How does a small helical protein hold on to a surface that mixes greasy side chains with charged ones? It has to cover the hydrocarbon without stranding a charge away from water or a partner. That was the problem posed by our target, an M67 family metallopeptidase from an Alphaproteobacteria bacterium.

The target's sequence was: MTVSAVSLAAADLAALARAAEETFPDEACAILEGTVTGTVVQVERVHLAPNVAADRRLAFEVDPRVLLRLHRELRGTPRDIVGVWHSHPDGNATPSATDFARTYDPSLAWIITGVTGAGATASRAFRVDSVAFAEVALTERRS

The starting binder, a 70-residue minibinder, was: MSRAQRAFRRLLSLGGNPAELIRRIIAFLESGDDEDAEEAEDFYDEGVPPEIRASYDAEYREAKRKRARR

Every structure and effect here is an unverified prediction from a structural model, with nothing measured.

At the start, the binder's first helix placed L14 against the target's V62, L67 and V84. Its second and third helices lay along a target helix bearing L68, R65, R69 and R72, with R75 just beyond. Each design added mutations to the best binder so far, which I'll call the template.

We began with F28I, E39D and S55G, which together seemed, in the model, to help binding. On the binder's second helix, I28 kept the target's R65 and traded L68 for P64. On the third, E39 had paired with the target's R75, whereas the shorter D39 formed salt bridges with R69 and R72. Position 55 made no steady contact either way. No single mutation could take the credit, and all three entered the template.

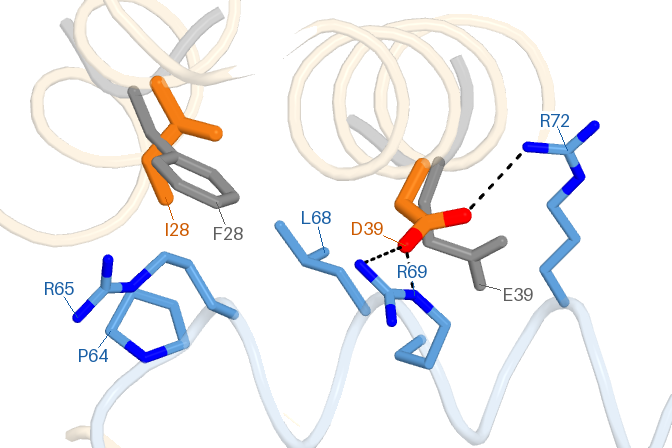
E39D and F28I near the target's P64, R65, L68, R69 and R72, with old side chains gray, new ones orange and target residues blue. Each close-up shows one of several predicted models, with close polar atoms joined by dashes; the discussion ignores those that don't recur across predictions.

With R6Q, I28A and E38S, the prediction was that the template would remain the better binder. Alanine at 28 no longer reached the target's P64, and serine at 38 lost the salt bridge to R72. Position 6 had only grazed the target. Either loss could have mattered.

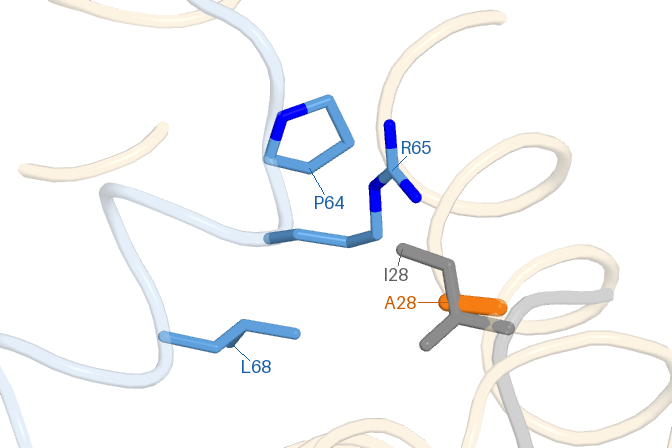
I28A beside the target's P64, R65 and L68.

What S13L, L14F and N17E produced was essentially unaltered predicted binding, so the template stayed. Yet the first helix sat differently. L13 took over the backbone hydrogen bonds to the target's V62 and R102, while F14 rested on P64, outside the hydrophobic pocket that L14 had filled. Position 17 stayed clear of the target.

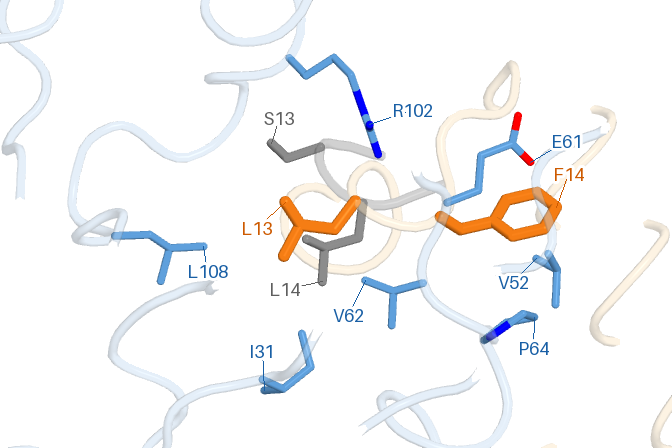
L14F and S13L with the target's I31, V62, P64, R102 and L108.

Next came I25L, on the second helix, which seemed to hurt binding in the model. Both isomers packed against the target's L68, so the local contact explained little. The third helix's salt bridges did rearrange, with a net loss, perhaps because moving the side chain's branch nudged the helices.

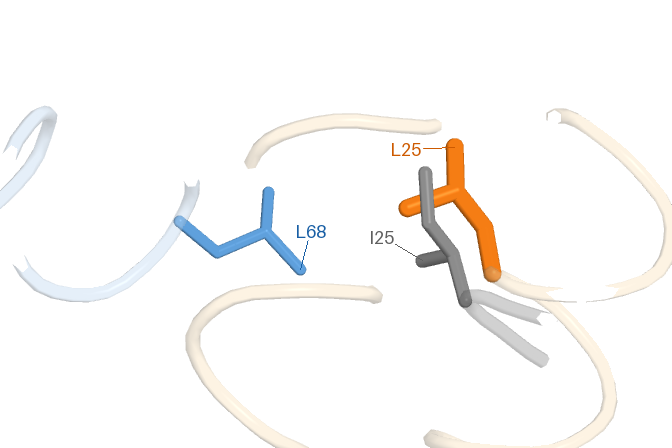
I25L beside the target's L68.

With E38Y, the new design was expected to match the template, and it was not adopted. The glutamate's salt bridge to the target's R72 gave way to tyrosine packing. An aromatic ring can lie against an arginine, which may have made this a fair exchange.

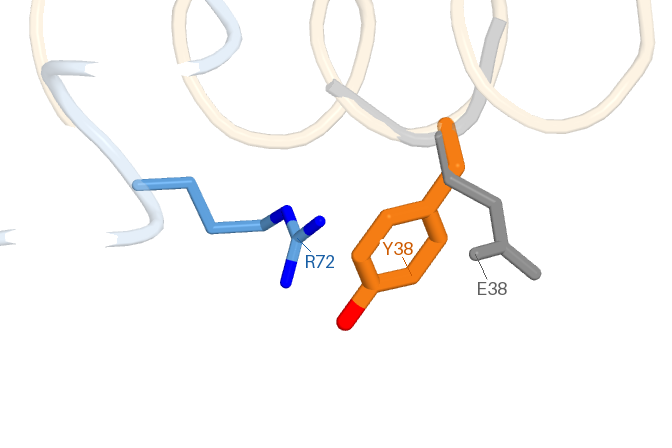
E38Y beside the target's R72.

R9M, on the first helix, left predicted binding about where it was. Methionine gave up the hydrogen bond to the backbone of the target's Y104 but still packed on that residue, suggesting that the bond was dispensable. The template kept R9.

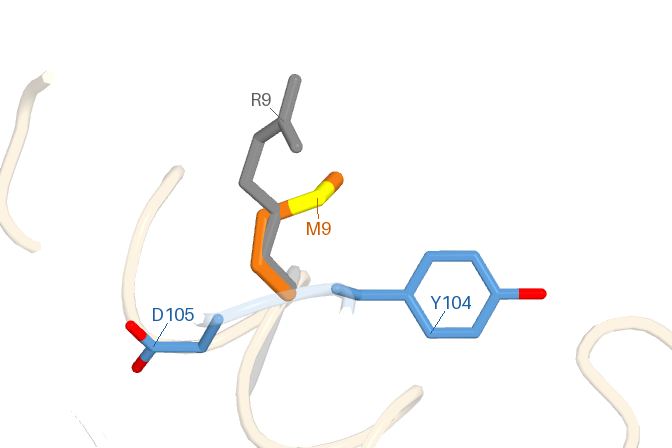
R9M near the target's Y104 and D105.

R10H, D39E and E46G together appeared to hurt modelled binding. The binder's R10 had formed salt bridges with the target's D80 and D105; histidine offered a hydrogen bond to D105 instead. E39 swung back to R75, abandoning the salt bridges to R69 and R72, while position 46 lost only a glancing contact. Poorer charge pairing was a plausible cause, though the mutations could not be separated.

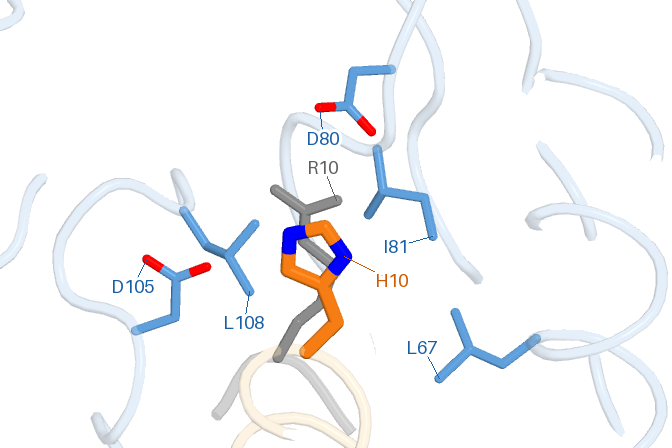
R10H among the target's L67, D80, I81, D105 and L108.

With R24Q, the template was predicted to be outperformed. On the second helix, arginine had formed a salt bridge with the target's E61 and a hydrogen bond to the backbone of V52. Glutamine kept only the packing on P64, while the binder's F43 newly reached L67. Perhaps the long arginine had constrained how the helices settled, but the contacts gave no clear answer. Q24 joined the template.

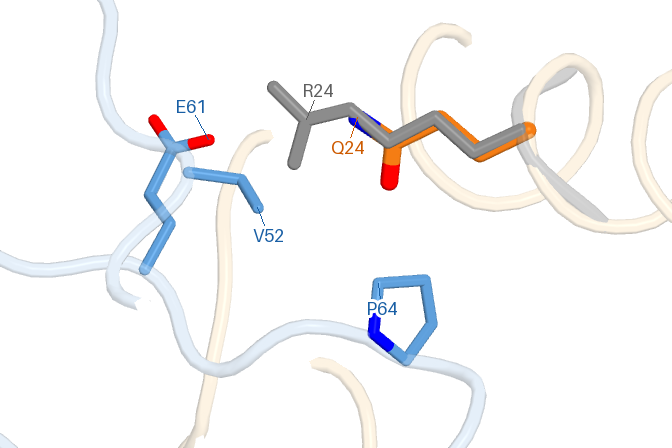
R24Q near the target's V52, E61 and P64.

What R10M, L11W and E20A produced was much weaker predicted binding. Methionine still packed on the target's I81 but could not pair with D80 or D105. The bulky W11 spread from L67 onto P64, and A20 only brushed E61. Lost salt bridges were again a suspect, though the tryptophan might also have crowded the interface.

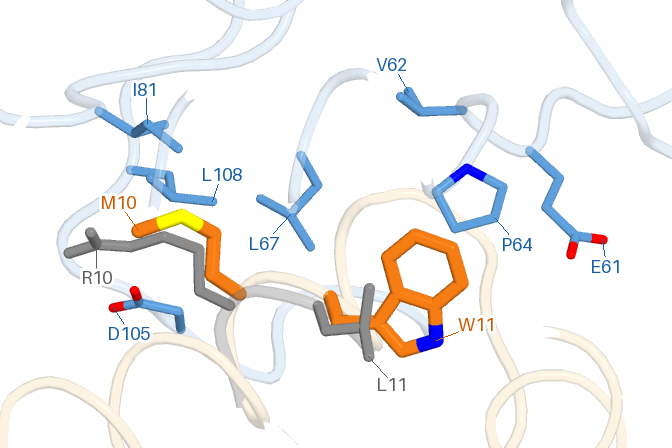
R10M and L11W with the target's P64, L67, I81, D105 and L108.

L14F, this time alone, seemed to help modelled binding greatly. Phenylalanine kept leucine's contacts with the target's I31, V62, L67 and V84, added I81, G83 and L108, and preserved the backbone hydrogen bonds to V62 and R102. The ring apparently filled the pocket more completely. Earlier, alongside S13L and N17E and on an older template, it had sat outside, so its benefit seemed to depend on context. F14 was carried forward.

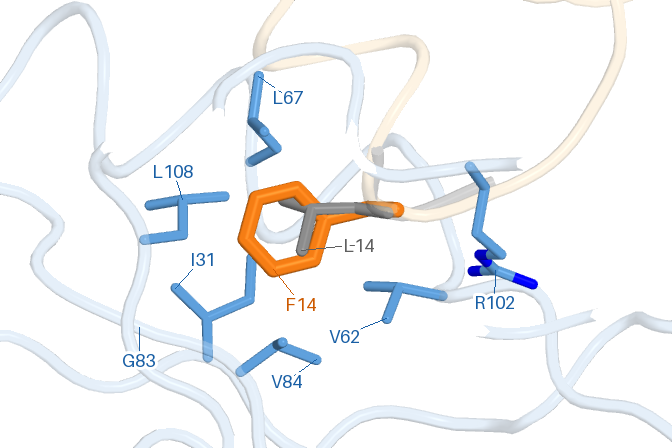
L14F among the target's I31, V62, L67, G83, V84, R102 and L108.

Against D39S, the template was expected to be by far the better binder. Serine still touched the target's L68 but lost the salt bridges to R69 and R72. Since glutamate had missed those pairings too, this position seemed to need both aspartate's charge and its short reach.

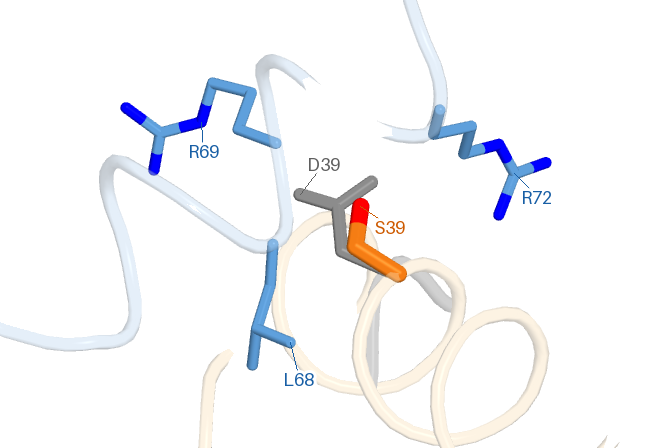
D39S near the target's L68, R69 and R72.

A7R, Q24A and D42E together gave much weaker predicted binding. R7 packed on the target's H71, A24 almost lost touch with P64, and E42 kept the salt bridge to R75 but stopped packing on R72. The binder's E38 also lost R72. The blame could not be assigned to any one mutation.

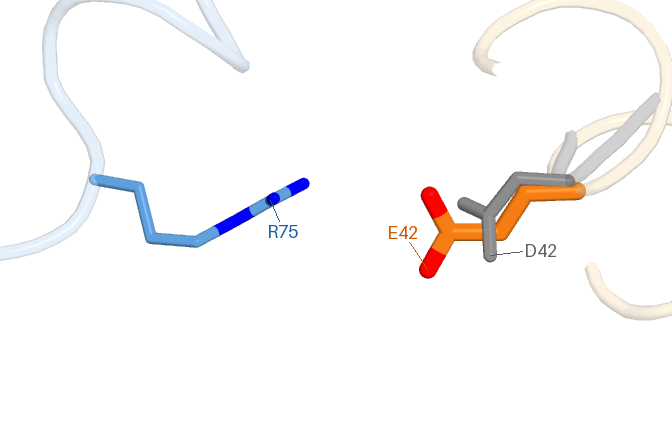
D42E beside the target's R75.

D42K seemed to hurt binding badly in the model. Where aspartate on the third helix had paired with the target's R75, lysine set one positive charge beside another. The binder's E35 and E38 lost salt bridges as well, consistent with repulsion unsettling that helix.

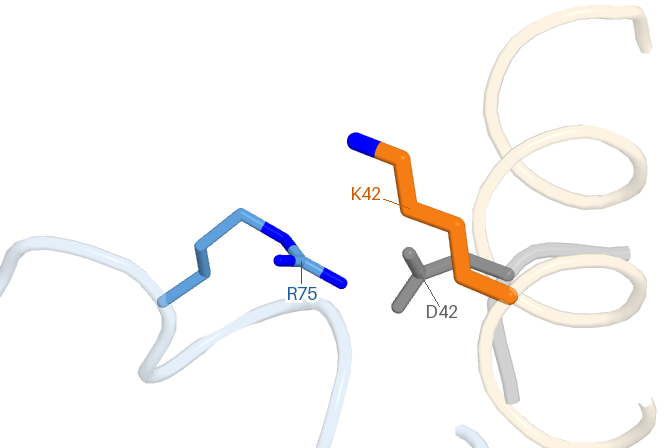
D42K beside the target's R75.

With F43Y, the design was predicted to fall far behind the template. Phenylalanine on the third helix had packed on the target's L67, L68 and H71, and tyrosine lost L67. Its hydroxyl may have been costly to bury in such greasy surroundings.

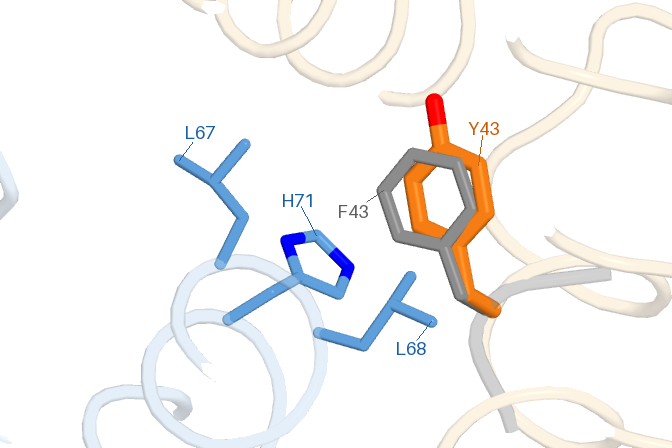
F43Y near the target's L67, L68 and H71.

What E38Q produced was much weaker predicted binding. Glutamine made no steady contact with the target's R72, and the binder's E35 and D36 lost their salt bridges to R69. Charge alone was unlikely to be the explanation, since neutral tyrosine had been tolerated on an earlier template. The difference may be that tyrosine held on to R72, while glutamine and serine let go.

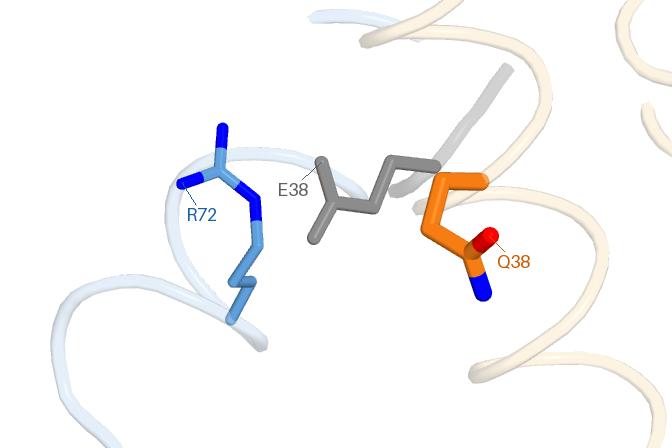
E38Q beside the target's R72.

A7T, on the first helix, appeared to hurt modelled binding. Alanine had only skimmed the target's H71, whereas threonine packed on it and formed a hydrogen bond. But the binder's F14 lost I81, I25 lost L68 and F43 lost L67, so the polar contact may have come at the expense of hydrophobic packing.

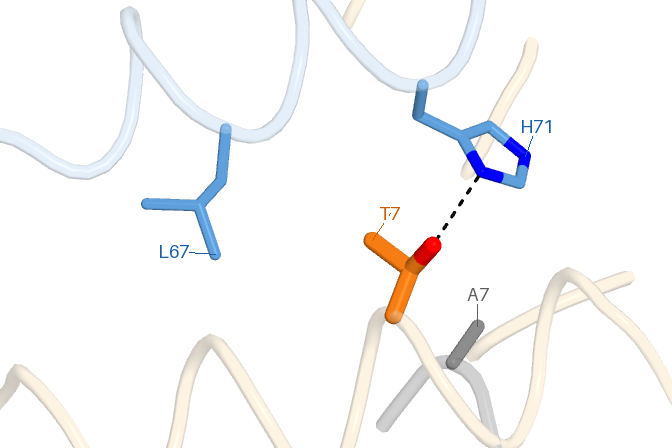
A7T near the target's L67 and H71.

The best design overall therefore carried L14F, R24Q, F28I, E39D and S55G. It was predicted to bind far better than the starting binder, with a confidently modelled interface.

Its sequence was: MSRAQRAFRRLLSFGGNPAELIRQIIAILESGDDEDAEDAEDFYDEGVPPEIRAGYDAEYREAKRKRARR

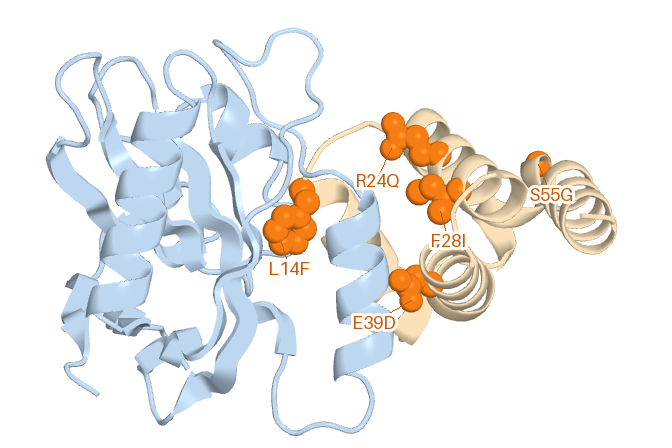
The final complex, with the target pale blue, the binder pale orange and side chains that differ from the start as orange spheres.

So what does this target want? The predictions favor phenylalanine at binder position 14, filling the pocket around the target's V62, L67 and V84, with the binder's backbone hydrogen-bonded to V62 and R102. Over the target's L67 and L68, they favor phenylalanine at 43 and isoleucine at 25. Facing its arginines, they favor aspartate at 39 and 42, and a side chain at 38 that engages R72, such as glutamate. They prefer glutamine to arginine at 24 and, on evidence from combined mutations only, arginine at 10 and isoleucine at 28. They argue against a positive charge at 42, a hydroxyl at 43, lost contacts with the target's arginines, and extra polar contacts that loosen the hydrophobic packing.